Q: What is the starting design, and how does it sit on its target, an HTH marR-type domain-containing protein?

Target: MTTPDPDSLLAEQLLRFTRRMHRIQKRQIERAGLGVTPAQSRLLRTLAHYDAPPRMADLAERLEVVPRAVTTLVDGLEASGKVRRVPDPTNRRVIRIELTEDGHKAVRAVFAARRAAAEEVLAPLTDEQRTVLGGLLDALVDGVPEPAGRC

Starting binder: SKKSSSESDAKLLAEVRKLIRELRKAIRKARQKQATSDDDDDDEIFDKVMRAVEKTIKKIFKAIKKAGASPKMTRKIQYIIVIIIIVLFDQFW

This is the structural model for those sequences.
């Protein structure tokens, strides 16, 4: 197999791009100095999209993890002062999770790091190439739901 | 046997959907481990997921070749693969 199938070549190119994006984003988050794991960062971004603090079960459903995993993530973020558990105002047996002031700062820094990673990846492209890529990406994602916490 | 290409394509799409379903299950399990792991383990979990995606894509292309899929069906499956990769990127990003 000395010449790859043109159709499989695109899939291989996208896999290499995905690995590069992962590396760049991890580096940018490390540069931000937040001390959060990638899973904790995802939980922070998810929280930022709620108007009111969600329940633990809501987070588990949105993140597609079991409730115990949410508990582990929340414990770590609470220990670092980025979130806190609060009782539901109408049912004090129900626990909701809210961002602290430091949590909001962390969310802003995570989004800034993601923007910096995107700019680093796109830096080799001309403005014209960026426009073409944007159009192609729009065509690809129109039918795919946006995950919570993205952007 | 004089089967239509439409019937062969439908069987291929069913096999592809099965492979994708199995892959989504593996990815969900990996995200579960990532949620409870340290930063040091994150690269290993990501690499395992990327290898699973590579293996699944290879199986899909092998199934396309075995089925003798029409060019139209082959392109449709390729779009599905691209969408899977974009969704994966978003989930680990």
């Amino acid at each position: 197999m000395t010449t790859p199938d043109p159709d499989s070549l695109l899939a291989e190119q996208l896999l290499r791009f995905t690995r590069r994006m992962h590396r760049i984003q991890k580096r940018q988050i490390e540069r931000a100095g937040l001390g959060v794991t990638p899973a904790q960062s995802r939980l922070l971004r998810t929280l930022a999209h709620y108007d009111a603090p969600p329940r633990m079960a809501d987070l588990a459903e949105r993140l597609e993890v079991v409730p115990r995993a949410v508990t582990t993530l929340v414990d770590g973020l609470e220990a670092s002062g980025k979130v806190r558990r609060v009782p539901d105002p109408t049912n004090r047996r129900v626990i909701r999770i809210e961002l602290t002031e430091d949590g909001h700062k962390a969310v802003r820094a995570v989004f800034a790091a993601r923007r910096a990673a995107a700019e680093e990846v796109l830096a080799p492209l001309t403005d014209e190439q960026r426009t073409v890529l944007g159009g192609l990406l729009d065509a690809l994602v129109d039918g795919v739901p946006e995950p919570a916490g993205r952007c | 046997s004089k089967k239509s290409s439409s019937e062969s394509d439908a069987k291929l799409l069913a096999e592809v959907r099965k492979l994708i379903r199995e892959l989504r299950k593996a990815i969900r399990k990996a995200r579960q481990k990532q949620a409870t792991s340290d930063d040091d383990d994150d690269d290993e979990i990501f690499d395992k997921v990327m290898r699973a995606v590579e293996k699944t894509i290879k199986k899909i292309f092998k199934a396309i070749k075995k089925a003798g899929a029409s060019p139209k069906m082959t392109r449709k499956i390729q779009y599905i693969i691209v969408i899977i990769i974009i969704v994966l990127f978003d989930q680990f990003w």

A: The structures and binding changes described here are all predicted, not measured. The binder has three helices. Helix 1 lies against the target's stretch from Leu63 to Leu73. Helices 2 and 3 run along the target helix spanning Asp7 to Lys26, covering its Leu14, Leu15 and Thr18 and forming salt bridges with its Arg19 and Lys26. Each mutant is compared with its parent, the best design so far.

Q: What does F46S/F61Q/W93Y do?

A: It ranks worse. In the parent, helix 2 sets Phe46 against the target's Thr18, Arg19 and His22, and Phe61 against its Asp7 and Ser8, while the binder's terminal Trp93 meets target Met21, Gln25 and Arg114. The mutant cannot be placed reliably, perhaps because so much aromatic surface goes at once.

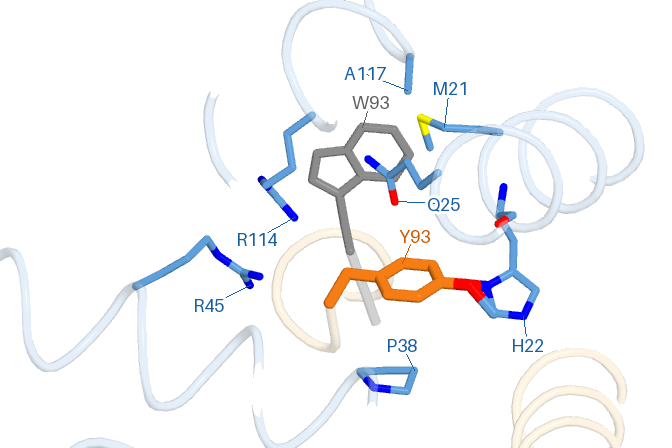
W93Y near target Met21, Gln25 and Arg114, with the old side chain gray, the new one orange and target residues blue. Each close-up shows one of several predicted models, with close polar atoms joined by dashes; the discussion ignores those that don't recur across predictions.

Q: And S37A/D39N/D47E?

A: This is expected to enhance affinity, and it becomes the parent. Loop position 37 still only grazes target Thr37. In helix 2, Asn39 touches that threonine more lightly than aspartate does, and Glu47 keeps the salt bridge to target Arg19. These contacts don't explain the gain.

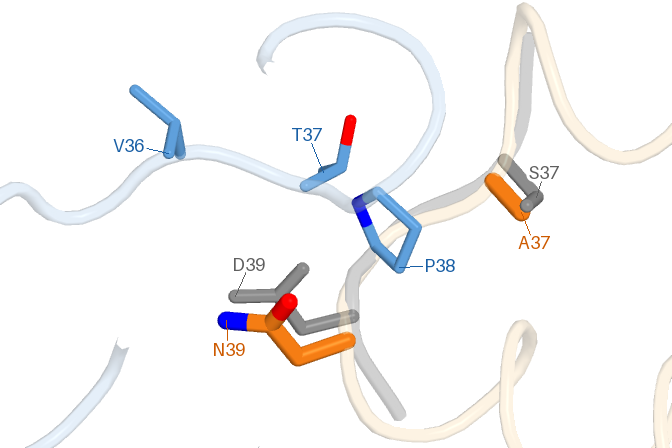
D39N and S37A beside target Val36, Thr37 and Pro38.

Q: What about D38N/F46I/F92M?

A: The combination is computed to be unfavorable. Ile46 keeps target His22 but loses Arg19, and the binder's Met50 leaves target Leu15. Loop position 38 and helix 3 position 92 make little contact either way, so losing the broad ring at 46 is a plausible cause.

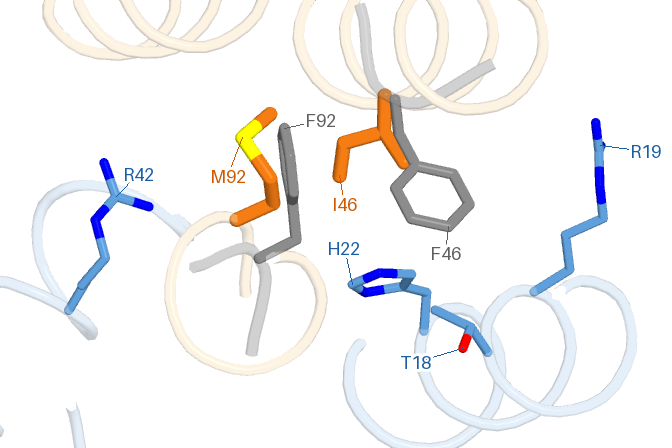
F46I and F92M with target Arg19, His22 and Arg42.

Q: How does Q34M/F92L fare?

A: It ranks about level, so the parent stays. Both positions are peripheral: Met34 in helix 1 still skims target Ala39, and position 92 trades a faint touch on target His22 for one on Arg42.

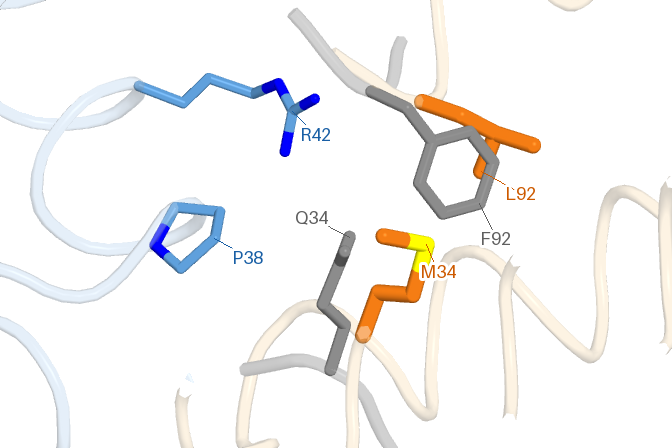
Q34M and F92L near target Pro38 and Arg42.

Q: What happens with A37S/I57Y/I86L?

A: Predicted binding is essentially unchanged, and the parent stays. Tyr57 in helix 2 covers target Ala11 and Leu15 as isoleucine does, suggesting room for a ring. Ser37 remains marginal. In helix 3, Leu86 loses target Leu140, while Asp90 gains a salt bridge to target Arg45.

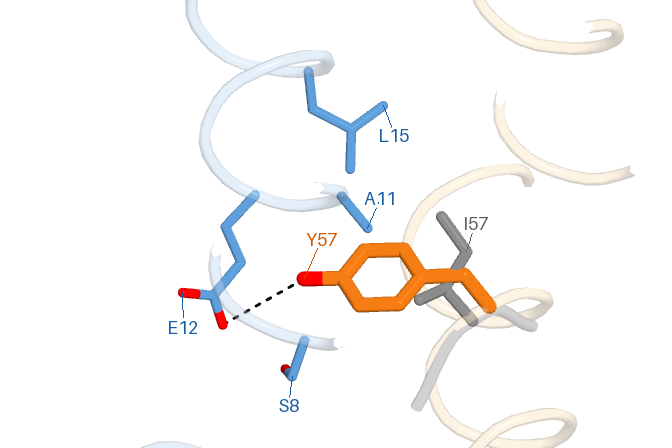
I57Y beside target Ala11 and Leu15.

Q: And F46Q/I57V?

A: By the model, this mutant is less likely to bind, and its placement is uncertain. It removes the ring lying on target Arg19 and His22 and shortens the side chain over target Ala11 and Leu15. Both substitutions probably thin helix 2's nonpolar face.

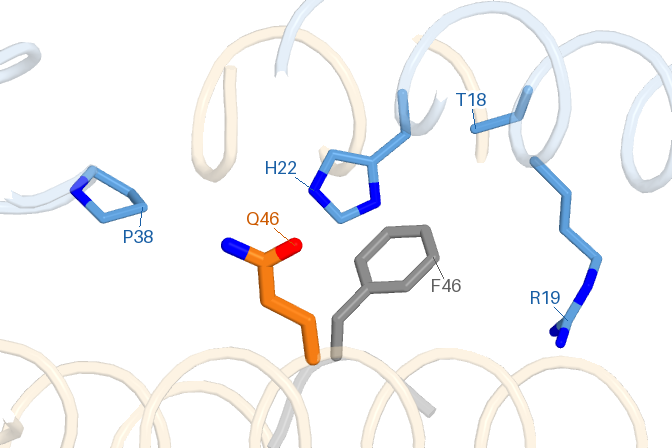
F46Q with target Thr18, Arg19 and His22.

Q: What does E54R/W93M do?

A: Expected affinity hardly moves, so neither is adopted. Reversing the charge at 54, in helix 2, switches its salt bridge from target Arg19 to Glu12 while keeping contact with Leu15. Met93 retains target Met21 and Gln25 and adds His22, though only its backbone holds Arg114.

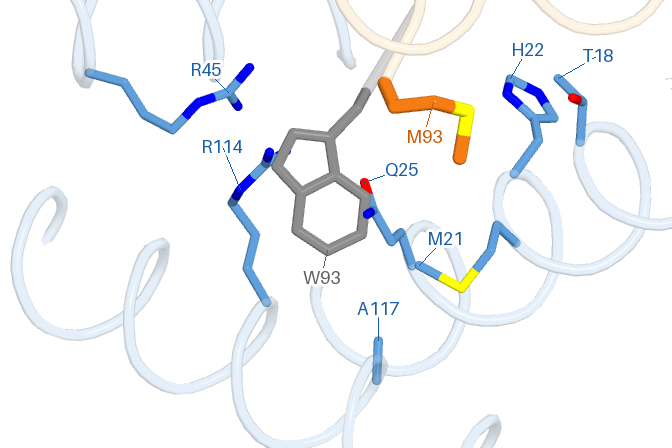
W93M among target Met21, His22, Gln25 and Arg114.

Q: And R28F/W93M?

A: This pair is predicted to boost binding and is carried forward. In helix 1, Arg28 has no lasting partner, whereas Phe28 rests on the target's nonpolar Val66. Met93 sits as in the previous mutant, which points toward the new ring as the source of the gain, without isolating it.

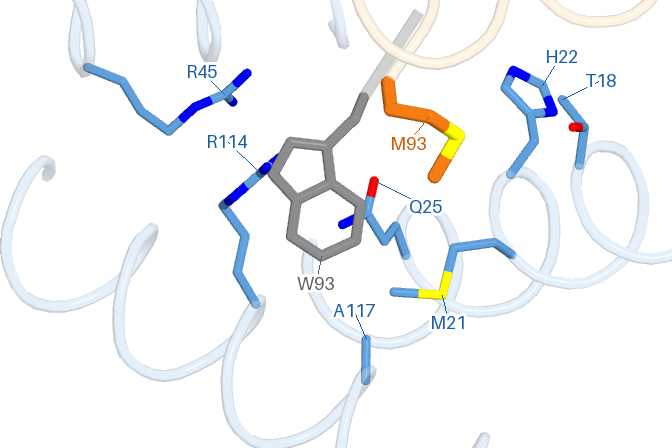
W93M with target Met21, His22, Gln25 and Arg45.

Q: What about V87S alone?

A: It ranks better and joins the parent. Neither side chain at this helix 3 position has a stable target contact. Elsewhere, the binder's Ile57 gains contact with target Ala11 and Leu15, and its Gln78 hydrogen-bonds to the backbone of target Asp7. The effect seems indirect, perhaps a shift in how the helices sit.

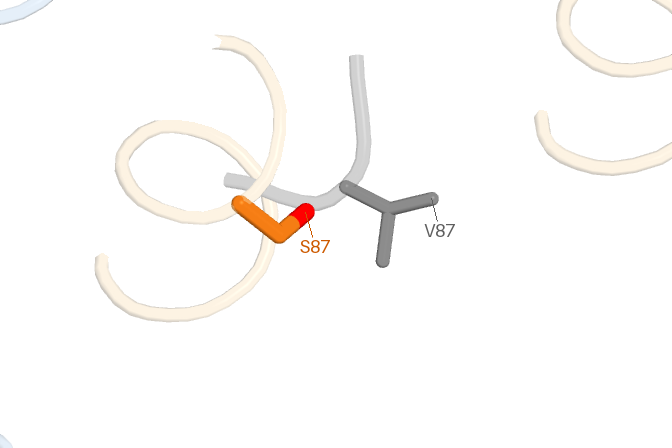
V87S, with no target residue near enough to draw.

Q: How does Q32N/D42A fare?

A: It is computed to be favorable, and both are kept. The shorter Asn32 in helix 1 preserves contact with target Val65 and Val66, including the hydrogen bond to Val66's backbone. Ala42 in helix 2 stays on target Pro38 but gives up a salt bridge to Lys26. The binder's Arg31 gains a salt bridge and backbone hydrogen bond to target Glu64, which may outweigh that loss.

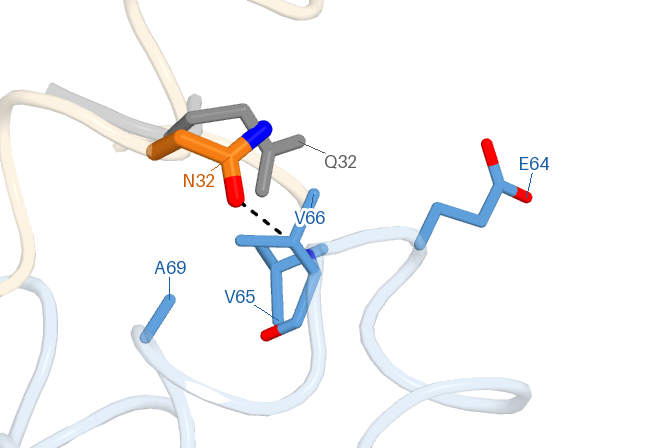
Q32N beside target Glu64, Val65 and Val66.

Q: What happens with A35V/F46L/Q91H?

A: Expected affinity falls sharply. In helix 1, Val35 adds target Thr72 to alanine's partners, Ala69 and Leu73, but neighboring Thr36 loses that threonine, suggesting crowding. Leu46 keeps target His22 and drops Thr18. His91 in helix 3 gains hydrogen bonds to target Arg42, which don't rescue the mutant.

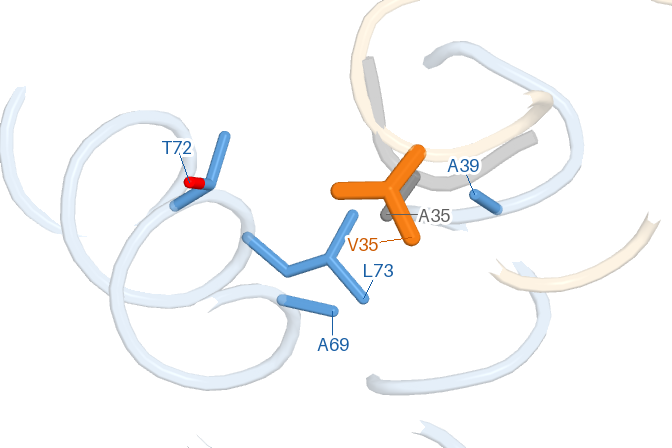
A35V facing target Ala69, Thr72 and Leu73.

Q: And R31H/A35I/F46L?

A: This ranks far worse. His31 loses arginine's bonds to target Glu64, Ile35 shifts from target Leu73 toward Val65, and Leu46 again misses target Thr18. Binder Thr36 also leaves target Thr72 again. Extra bulk at 35 may dislodge helix 1, though both mutants share F46L too.

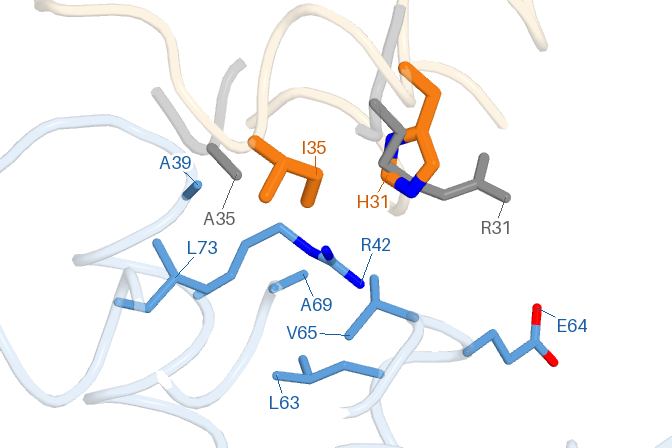
A35I and R31H near target Glu64, Val65, Ala69 and Leu73.

Q: What does A35S/E47A/I85M do?

A: It is predicted to diminish binding. Ser35 keeps alanine's contacts but puts a hydroxyl against nonpolar target Ala69 and Leu73. Ala47 cannot form the salt bridge to target Arg19, and Met85 in helix 3 keeps target Leu14 and Leu15 but loses Ala11. Any of these could contribute.

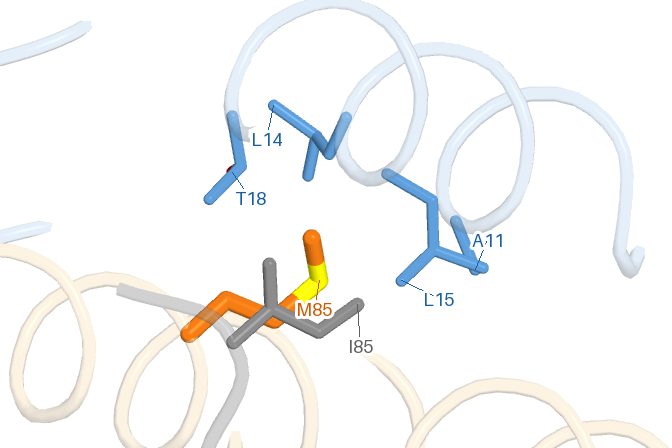
I85M with target Ala11, Leu14 and Leu15.

Q: What about M50D/Q91Y?

A: The model makes it much less likely to bind. Met50, in the middle of helix 2, spans target Leu15, Thr18 and Arg19. Asp50 forms a salt bridge with that arginine but abandons the others. Tyr91, like glutamine, only brushes target Arg42, so placing a charge on a nonpolar patch is the likelier problem.

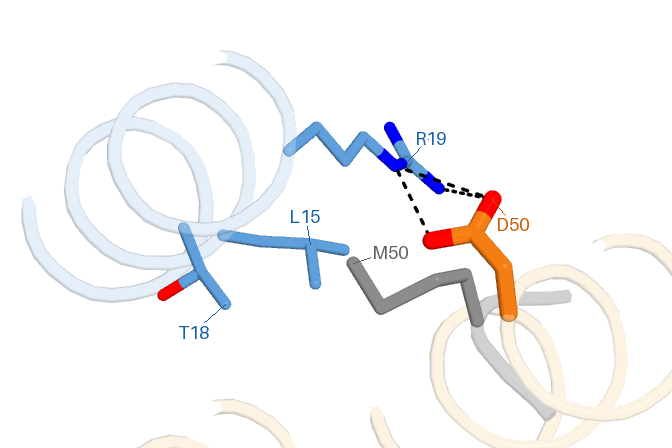
M50D beside target Leu15, Thr18 and Arg19.

Q: And K72E/F89S/M93Q?

A: This is expected to enhance affinity and becomes the parent. In helix 3, position 72 stays off the target, while Ser89 trades the ring's contacts with target Phe17, Thr18 and Met21 for a hydrogen bond to Gln25. Gln93 moves from target Thr18 and Met21 toward Gln25, Lys26 and Ile29, keeping His22. Binder Asp90 swaps its salt bridge with target Arg42 for bridges to Arg45 and Arg114. The more polar end may seat better among these polar residues.

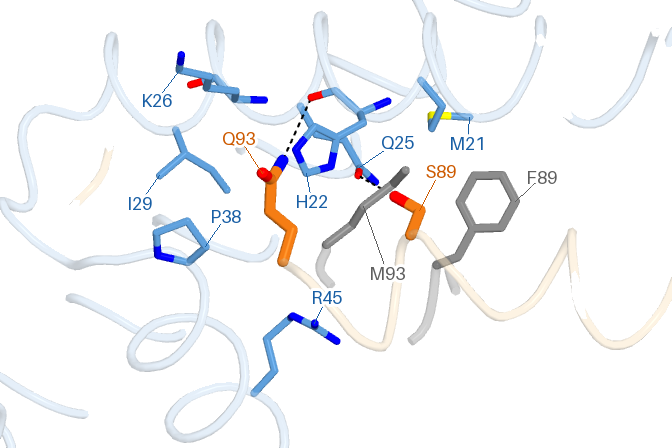
M93Q and F89S near target His22, Gln25, Lys26 and Ile29.

Q: How does Q34N/E54R/Q78L fare?

A: It is computed to be about neutral, and the parent stays. Asn34 remains peripheral, and Arg54 again exchanges target Arg19 for Glu12. Leu78 in helix 3 replaces a hydrogen bond to target Asp7's backbone with simple contact. These trades may roughly balance.

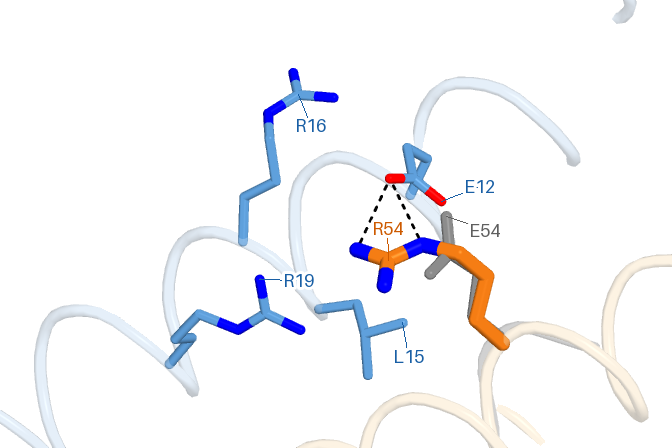
E54R with target Glu12, Leu15 and Arg19.

Q: What happens with S89A/F92S?

A: Binding is predicted to diminish. Lacking a hydroxyl, Ala89 loses the hydrogen bond to target Gln25. Ser92 bonds to target His22 and Gln25, where phenylalanine makes only light contacts, but binder Ile85 leaves target Leu15. The new bonds may come at the cost of fit elsewhere.

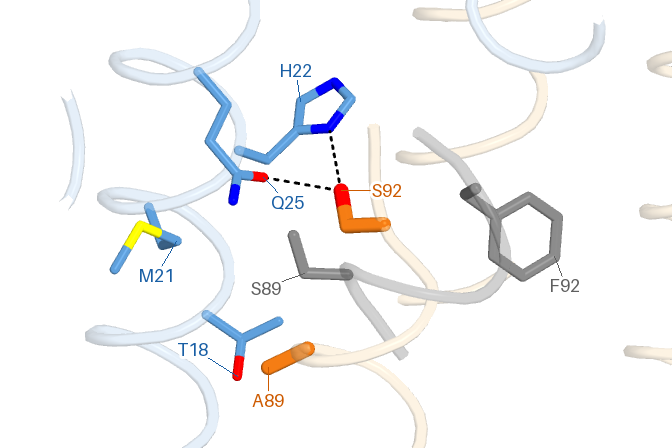
F92S and S89A near target Thr18, His22 and Gln25.

Q: And Q78W/I83F/F92L?

A: It ranks worse. Trp78 spreads over target Asp7, Ser8 and Ala11 but loses glutamine's hydrogen bond. Also in helix 3, Phe83 loses a faint contact with target Leu140, and Leu92 only skims target Pro38. Binder Ser89 no longer bonds to target Gln25, so the added bulk may unsettle this helix.

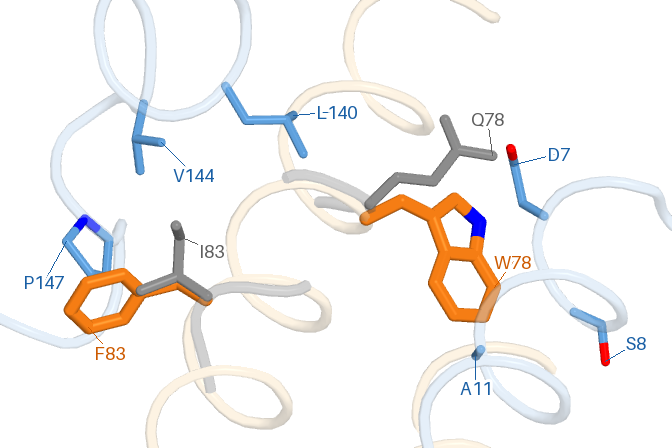
Q78W and I83F with target Asp7, Ser8, Ala11 and Leu140.

Q: Which design is best overall?

A: The one carrying R28F/Q32N/S37A/D39N/D42A/D47E/K72E/V87S/F89S/W93Q. It ranks far better than the start, and its interface is predicted with confidence.

Final binder: SKKSSSESDAKLLAEVRKLIRELRKAIFKARNKQATADNDDADEIFEKVMRAVEKTIKKIFKAIKKAGASPEMTRKIQYIIVIIIISLSDQFQ

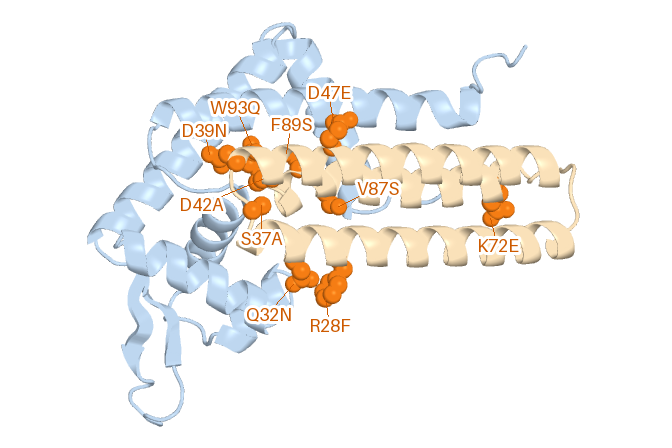
The final complex, target pale blue and binder pale orange, with side chains that differ from the start as orange spheres.

Q: What does this target want from a binder?

A: The predictions favor a nonpolar strip, the binder's Met50, Val53, Ile57, Val82 and Ile85, over target Ala11, Leu14, Leu15 and Thr18. They also favor Phe46 against target His22: every mutant replacing it ranks worse, though always with other substitutions. Acidic binder residues suit the flanks, with Glu47 facing target Arg19, Asp43 facing Lys26, and Asp90 facing Arg45 and Arg114. Position 54 appears to accept either charge.

On helix 1, the favored set is Phe28 and Asn32 at target Val65 and Val66, Arg31 at target Glu64, and a small Ala35 at target Ala69 and Leu73. At the binder's end, polar Ser89 and Gln93 suit the surface around target Gln25.

Since most substitutions come in groups, the warnings are inferences: avoid a charge at binder position 50, branched bulk at 35 and loss of the ring at 46, and be wary of new hydrogen bonds or salt bridges that cost nonpolar contact with target Leu15.